Designing a minibinder against a tetratricopeptide repeat protein

The site on this tetratricopeptide repeat protein posed a problem of mixed chemistry. Aromatic and aliphatic side chains lay among carboxylates and serines, many of them on loops, so a binder had to cover greasy surface without leaving the neighboring polar groups stripped of water and unpaired. All structures and outcomes here came from computation, and no affinity was measured.

Target sequence: MRPDESFGSAMWPIPEGHTSATPASRHVAHDVHGEELIARVWEALELPGSAMDYHFVLQNAVERLWSTRRAHPAALELLEVFALLDLELMEAAPEAVSFEDMEAGRFVRVTSVPRLVGLLEREGAFVEALTVARRLVRFGQGEDAVARLSGKTGALAAETTTAGGAR

Starting binder sequence: NRRRAEEEAEKIAHQLGHYFHLLRDYADSLSPEDLRRIRERVRELLERLEEIAESNPDDPYINEIARRAREEMERVFGEAEEE

The two are predicted to dock like this:
Amino acid sequence: MRPDESFGSAMWPIPEGHTSATPASRHVAHDVHGEELIARVWEALELPGSAMDYHFVLQNAVERLWSTRRAHPAALELLEVFALLDLELMEAAPEAVSFEDMEAGRFVRVTSVPRLVGLLEREGAFVEALTVARRLVRFGQGEDAVARLSGKTGALAAETTTAGGAR
Amino acid sequence: NRRRAEEEAEKIAHQLGHYFHLLRDYADSLSPEDLRRIRERVRELLERLEEIAESNPDDPYINEIARRAREEMERVFGEAEEE
Repeated sequence: MRPDESFGSAMWPIPEGHTSATPASRHVAHDVHGEELIARVWEALELPGSAMDYHFVLQNAVERLWSTRRAHPAALELLEVFALLDLELMEAAPEAVSFEDMEAGRFVRVTSVPRLVGLLEREGAFVEALTVARRLVRFGQGEDAVARLSGKTGALAAETTTAGGAR
Repeated sequence: NRRRAEEEAEKIAHQLGHYFHLLRDYADSLSPEDLRRIRERVRELLERLEEIAESNPDDPYINEIARRAREEMERVFGEAEEE
């Protein structure tokens, strides 16, 4: 009788007889945009779900806010908020983006944080972009952005020093 | 021994559950490279689980784990579309 009790109750992340879909994972329909999207994301983060579910809610929201940014006046502000929340989630609960196997430190490719780094870089906020990119490195991404942004911040500092030395 | 085999099967079942969650719910949000890596890892884990079951043919616990894992793999990989 051991297989029925142990397997059905203890072995799967989803109990026997349940679907993998959680309240959080189903709360934001794929055709929701703008202010409704923002409201649904905030609601989803309060519903039952796994860390993985919250990650994809946030990441998908970031990408959708980006794709509809011209139509929505608060899109880029909320994109930054949600991408930072996703990064904080990943740092607090790495299993949200991990492969849960014997090879610790393997992660799926994320898109939320790179989107924010790109946005900050376009706005000229190189120090802020570098700070965010450095936090992504532990998840196997962001090395190219760190190298590029380090060069830009170093070049800017060198130009300021050269100009200041001429004074 | 049999207790170690049961513990290994349990670990594999937990790992498979994580991958099945990703594949079932978030395949469209994963890169093509991650999808390939996950599918290959699922295949490797199932092969190992089947080896354990073949080595312990009279263990109903291990064989139920293996049966359920194969059924789920077929459902996740064999589905043409979701409703």

The binder had 83 residues in three helices. Helix 1 ran across the target's Trp12, Met52, Phe56 and Phe99, helix 2 met Phe99 and Val108, and helix 3 reached Pro3 and Trp12. Each mutant was made from the template, meaning the best binder so far, initially the starting design.

1. Tryptophan in place of Arg24, asparagine in place of Asp34 and asparagine in place of Tyr61 sharply lowered predicted binding. In the template, Asp34 on helix 2 hydrogen-bonded to the backbone of target Arg109, Arg24 on helix 1 grazed target Ile14, Thr19 and Ser20, and Tyr61 rested on target Pro3. The mutant could not be placed reliably, so its contacts offered no explanation.

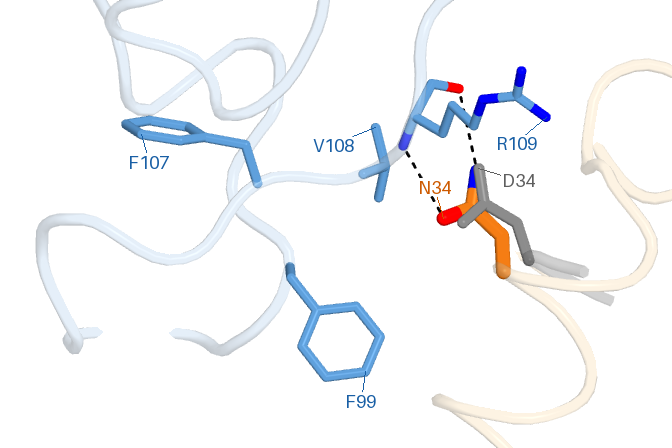
Asparagine in place of Asp34 near target Val108 and Arg109, with the old side chain gray, the new one orange and target residues blue. Here and below, any dashes link polar atoms that lie close in one sampled model; the text goes by what most predictions agree on, which may be fewer bonds.

2. With alanine in place of Ile38 and arginine in place of Glu72, predicted affinity held steady, and the template was kept. The pose shifted, and alanine on helix 2 still reached target Phe99, suggesting that isoleucine's bulk was dispensable. Arg72 gave helix 3 a new contact with target Met11, without net benefit.

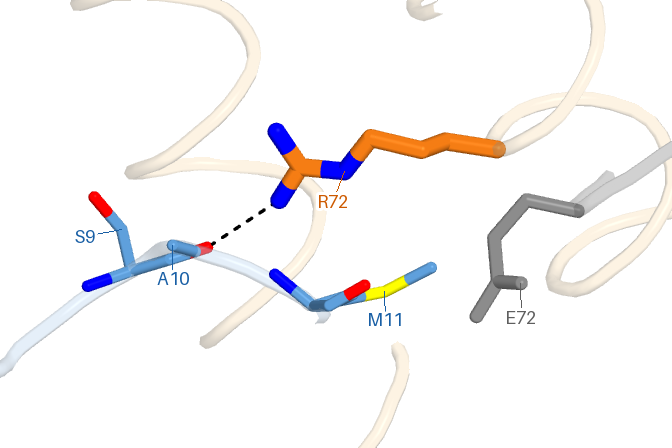
Arginine in place of Glu72, with target Ser9, Ala10 and Met11.

3. For leucine in place of Ile65 and methionine in place of Arg68, the computed verdict was neutral, and neither was retained. Position 65 had no lasting target contact either way. As the binder shifted, position 68 exchanged target Trp12 for Pro13 and binder Ala13 gained a backbone hydrogen bond to Trp12, perhaps an even trade.

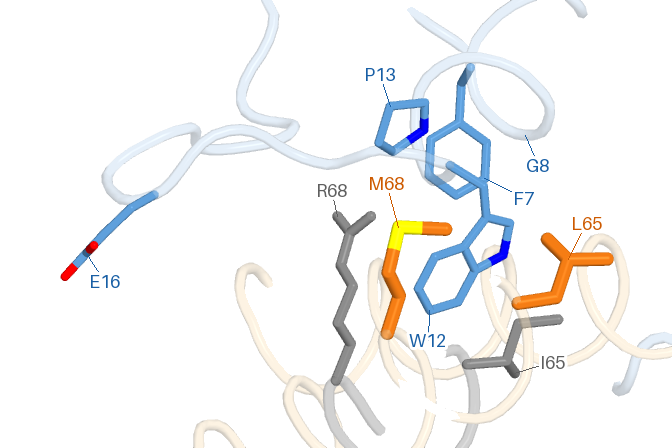
Methionine in place of Arg68 and leucine in place of Ile65, with target Trp12 and Pro13.

4. Modeling suggested that lysine in place of Arg24, asparagine in place of Asp34 and phenylalanine in place of Tyr61 greatly loosened binding. These mutations were conservative, yet no credible complex emerged. Arginine's guanidinium or aspartate's charge beside the backbone of target Arg109 may have mattered, but neither was tested alone.

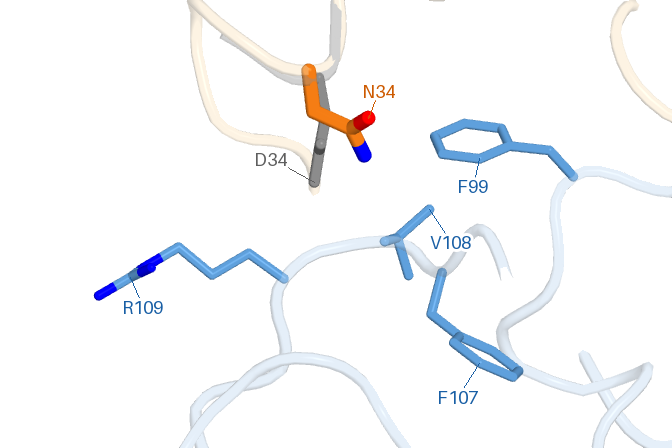
Asparagine in place of Asp34, laid onto the template's pose beside target Phe99, Val108 and Arg109.

5. Here methionine in place of Leu30, arginine in place of Pro60 and glutamate in place of Tyr61 kept predicted binding steady, leaving the template unchanged. Met30, in the loop after helix 1, touched target Phe56 as well as Val108, while Arg60 made no lasting contact. Glu61 gave up target Pro3, which argued against Tyr61 being essential.

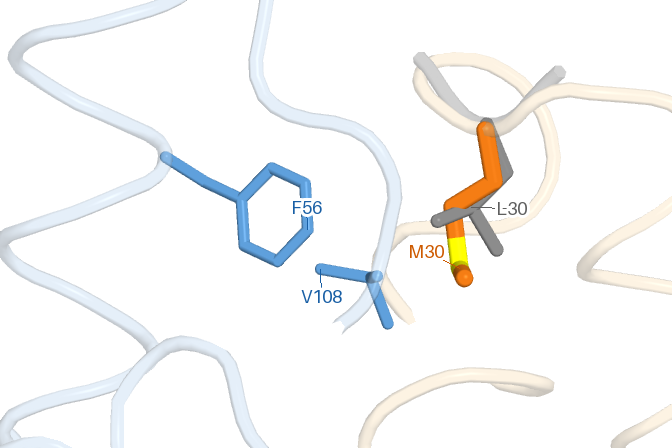
Methionine in place of Leu30, with target Phe56 and Val108.

6. With isoleucine in place of Glu10, valine in place of Leu16 and leucine in place of Gly17, predicted affinity fell. The shorter Val16 lost target Trp12, which binder Leu17 and Ala13 now met instead, and Ile10 stayed off the interface. The new packing may have been a poor substitute, or the β-branched residues may have destabilized helix 1.

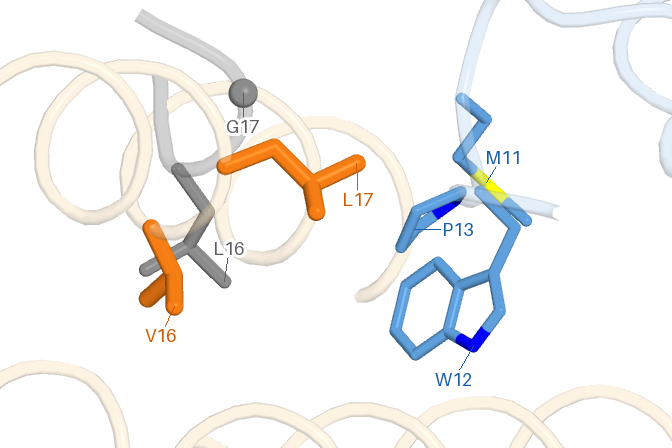
Leucine in place of Gly17 and valine in place of Leu16, with target Met11, Trp12 and Pro13.

7. For valine in place of Ala13, alanine in place of Arg24 and valine in place of Tyr26, the computed verdict was strongly unfavorable. No dependable pose was found. Ala13 and Arg24 had only brushed the target, whereas Tyr26 had lain against its Met52 and Phe56 and hydrogen-bonded to its Asp53. Valine offered neither that reach nor a side-chain donor, a plausible contribution to the loss.

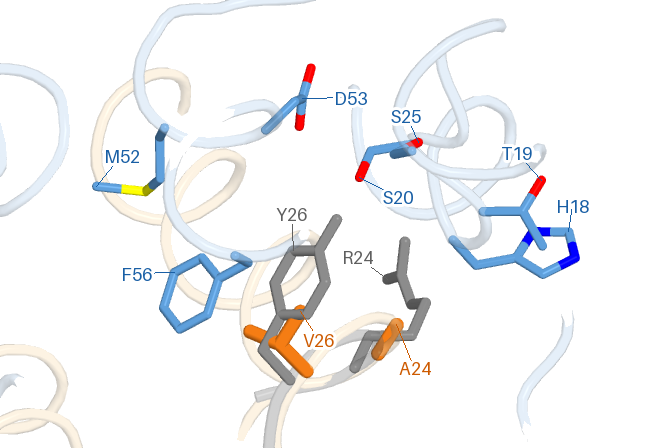
Valine in place of Tyr26 and alanine in place of Arg24, with target Ser20, Met52, Asp53 and Phe56.

8. Modeling indicated that methionine in place of Gln15 and lysine in place of Tyr26 loosened binding severely. Again the binder found no convincing position. Gln15 had merely skirted target Glu100 and Asp101, so suspicion fell on position 26. Lysine could in principle have paired with target Asp53, but it lacked a flat ring to lay against Met52 and Phe56.

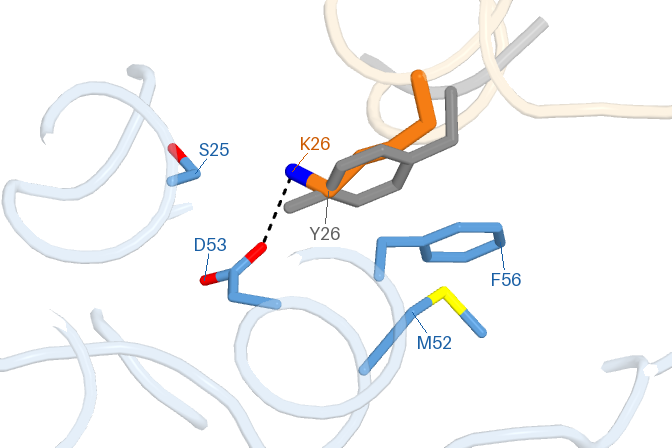
Lysine in place of Tyr26, with target Met52, Asp53 and Phe56.

9. Here leucine in place of Tyr19, histidine in place of Tyr26 and alanine in place of Ile38 raised predicted binding, and this mutant became the template. His26 preserved both the ring packing on target Met52 and Phe56 and the hydrogen bond to Asp53. Leu19 surrendered tyrosine's hydrogen bonds but nestled against target Phe99 and Glu100, and Ala38 still touched Phe99. Binder Lys11 gained a salt bridge to target Glu103, Gln15 a hydrogen bond to target Asp101, and Leu22 a contact with target Val108. Together, the smaller side chains may have let helix 1 seat better.

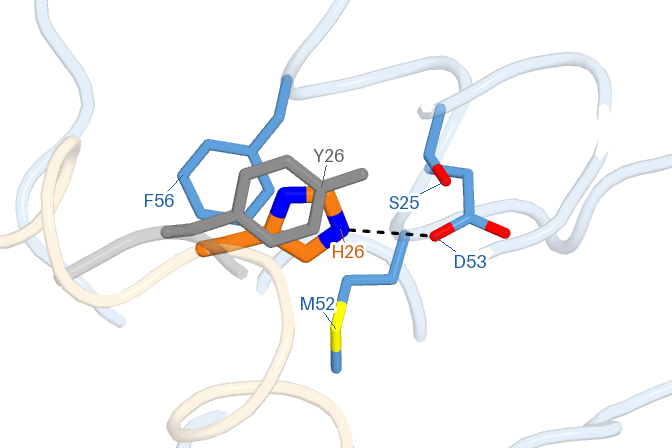
Histidine in place of Tyr26, with target Met52, Asp53 and Phe56.

10. With leucine in place of His18 and alanine in place of Leu22, predicted affinity dropped. Leu18 touched target Phe99 but could not reproduce histidine's hydrogen bonds to Ser98. Ala22 kept target Met52 and met Phe99, but lost Phe56 and Val108. The binder shifted, probably because the middle of helix 1 had given up both polar anchoring and hydrophobic bulk.

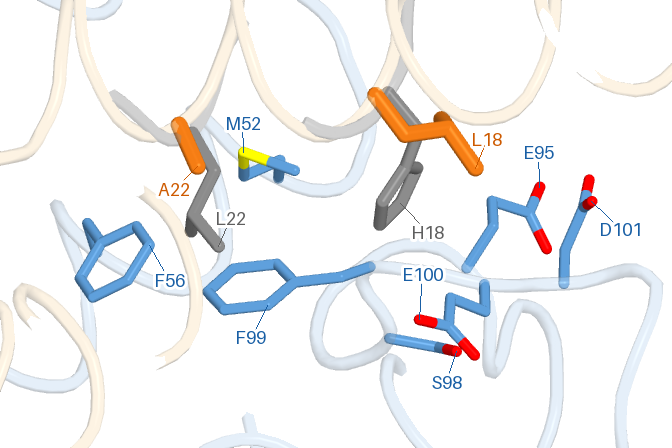
Leucine in place of His18 and alanine in place of Leu22, with target Met52, Phe56, Ser98 and Phe99.

11. For arginine in place of His14 and lysine in place of Gln15, the computed verdict was favorable, and both entered the template. Where glutamine had hydrogen-bonded to target Asp101, Lys15 formed salt bridges with Glu100 and Asp101. Arg14 only grazed target Ala10, on which histidine had rested. A positive charge facing the acidic loop was the likelier source of the gain, although the mutations were not separated.

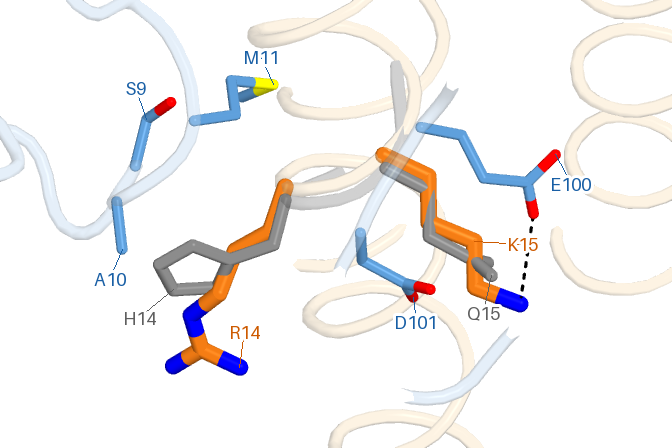
Lysine in place of Gln15 and arginine in place of His14, with target Ala10, Glu100 and Asp101.

12. The modeled complex suggested that glutamate in place of Leu19 and threonine in place of Leu22 greatly weakened binding. Glu19 hydrogen-bonded to the backbone of target Glu100 but abandoned Phe99, and Thr22 retained only target Met52. The pose moved, and binder Lys15 lost its bridge to target Asp101. Stripping hydrophobic cover while bringing a carboxylate to an acidic loop was probably doubly costly.

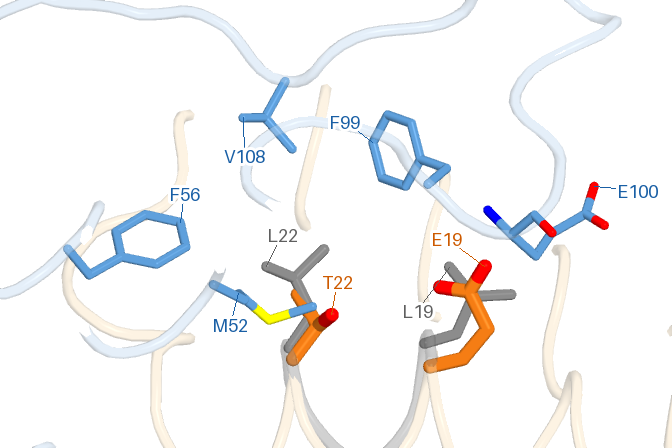
Glutamate in place of Leu19 and threonine in place of Leu22, with target Met52, Phe56, Phe99 and Glu100.

13. Here histidine in place of Arg24 and leucine in place of Ala38 lowered predicted binding steeply. Arg24 had lain against target Ser20, whereas histidine only brushed Thr19. Leu38 still met target Phe99, but binder Lys15 and His18 lost their bonds to target Glu100 and Ser98, respectively. Leucine may have crowded this template, though isoleucine had been tolerated in the starting design.

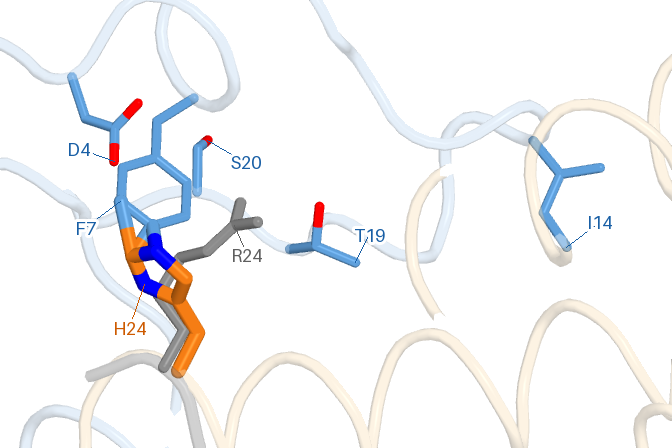
Histidine in place of Arg24, with target Ile14, Thr19 and Ser20.

14. With leucine in place of Arg24 and lysine in place of Ser31, predicted affinity fell a long way. Neither new side chain held onto the target, whose Ser20 and, faintly, Arg109 had been the old partners. The binder moved, losing salt bridges to target Glu100 and Glu103. Arg24 may have helped position helix 1 more than its modest contact implied.

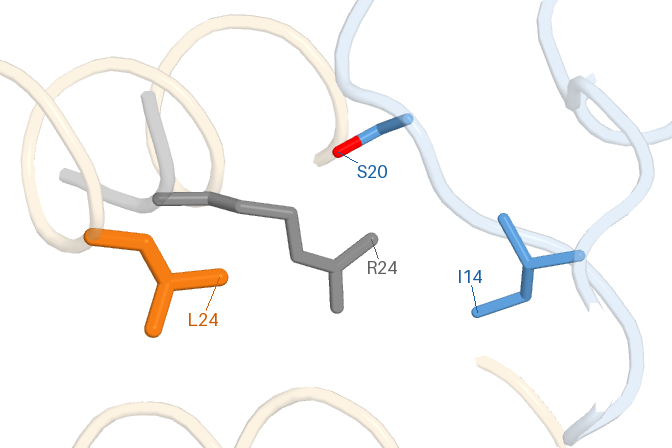
Leucine in place of Arg24, with target Ile14 and Ser20.

15. For threonine in place of Arg14 and asparagine in place of Gly17, the computed verdict was neutral, and the template stood. Thr14 left target Ala10, while Asn17 found target Met11. Binder Lys11 lost its bridge to target Glu103 without net cost. That Arg14 could go supported Lys15 as the source of the earlier gain.

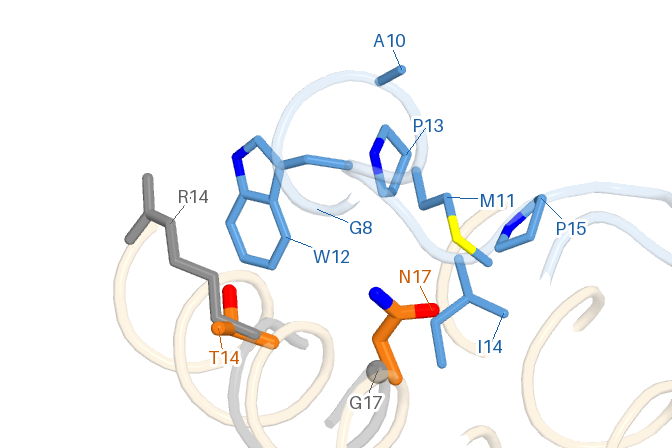
Asparagine in place of Gly17 and threonine in place of Arg14, with target Ala10, Met11 and Trp12.

16. The modeled complex suggested that histidine in place of Asp25, glutamine in place of Arg68 and arginine in place of Glu72 loosened binding drastically. His25 removed a negative charge near target Asp53 and hydrogen-bonded to the backbone of target Ala21, both attractive on paper. However, Gln68 scarcely reached target Trp12 and binder Leu16 lost it, although Arg72 moved in. Poorer packing there may have contributed, but the contacts did not explain so large a loss.

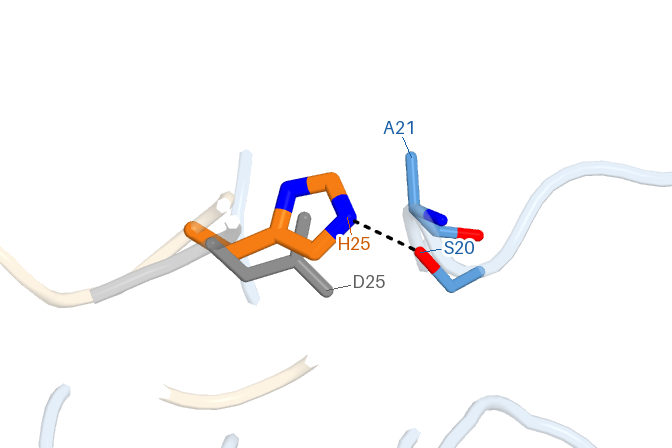
Histidine in place of Asp25, with target Ser20 and Ala21.

17. Here arginine in place of Lys11 and tyrosine in place of Leu19 lowered predicted binding. Tyrosine regained its hydrogen bond to the backbone of target Phe99, but Arg11 did not keep the bridge to target Glu103. In the shifted pose, bonds from binder Lys15 to target Glu100 and from binder His18 to target Ser98 also broke. Leucine's compact fit seemed worth more than tyrosine's hydroxyl, though Arg11 clouded the comparison.

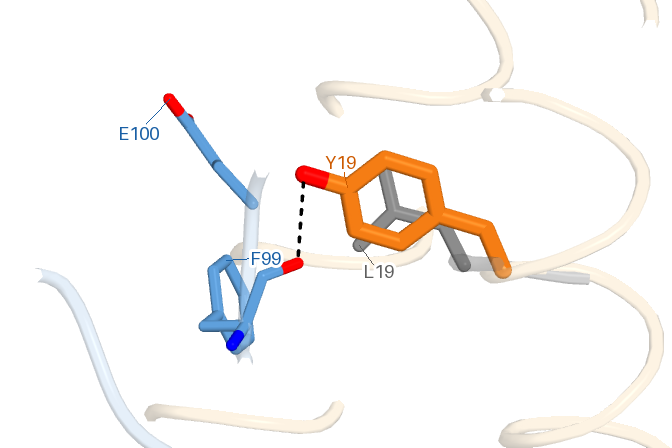
Tyrosine in place of Leu19, with target Phe99 and Glu100.

18. With arginine in place of Glu8, glutamate in place of Lys11 and histidine in place of Arg24, predicted affinity declined. Position 8 remained off the interface, Glu11 could not pair with target Glu103, and His24 only skimmed target Ser20. The pose changed, drawing binder Leu19 and Arg41 off target Phe99. The charge reversal at position 11, the loss of Arg24, or both could have been responsible.

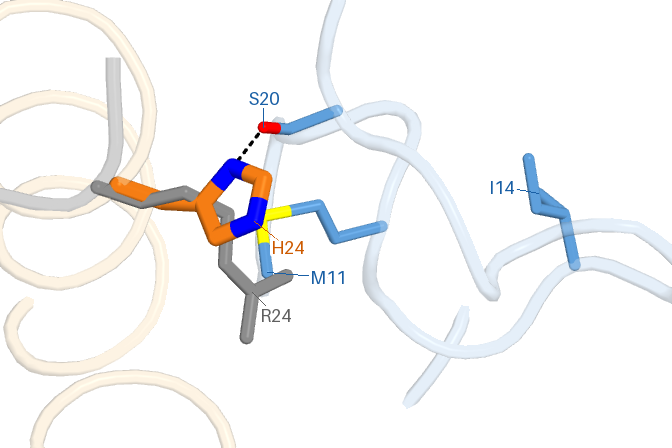
Histidine in place of Arg24, with target Met11, Ile14 and Ser20.

The best design was mutant 11, predicted to bind far better than the start, with a confidently modeled interface. It carried Leu19, His26 and Ala38 from mutant 9, together with Arg14 and Lys15.

Final binder sequence: NRRRAEEEAEKIARKLGHLFHLLRDHADSLSPEDLRRARERVRELLERLEEIAESNPDDPYINEIARRAREEMERVFGEAEEE

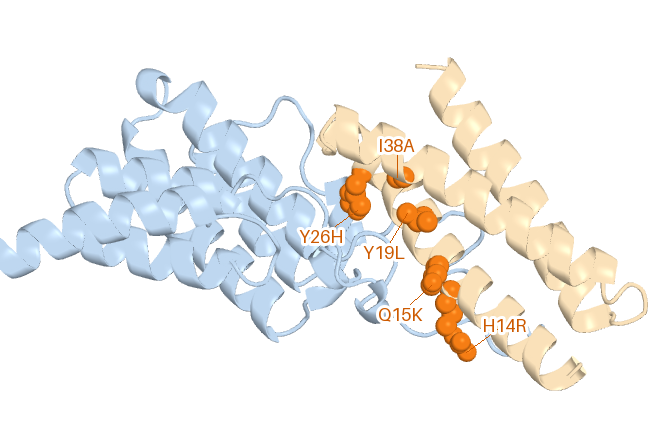
The whole final complex, with the target pale blue, the binder pale orange and the side chains that differ from the start as orange spheres.

The predictions favored an interface carried by helix 1: leucines at 19 and 22 to cover the target's Phe99, Met52, Phe56 and Val108, histidine at 18 to bond with its Ser98, and a hydrogen-bonding ring at 26 beside its Asp53. They also favored lysine at 15 facing target Glu100 and Asp101, with Lys11 a less certain help. Around this core, binder Leu16, Phe20 and Arg68 covered target Trp12, Asp34 held the backbone of target Arg109, and alanine sufficed at 38.

Because mutations came in groups, these preferences remained inferences. The changes to avoid, by prediction, were an acid or a return to tyrosine at 19, a small or polar residue at 22, loss of the ring at 26, and replacement of Arg24, which accompanied a loss every time it was tried. New contacts at the rim were not expected to repay disturbing the seat of helix 1.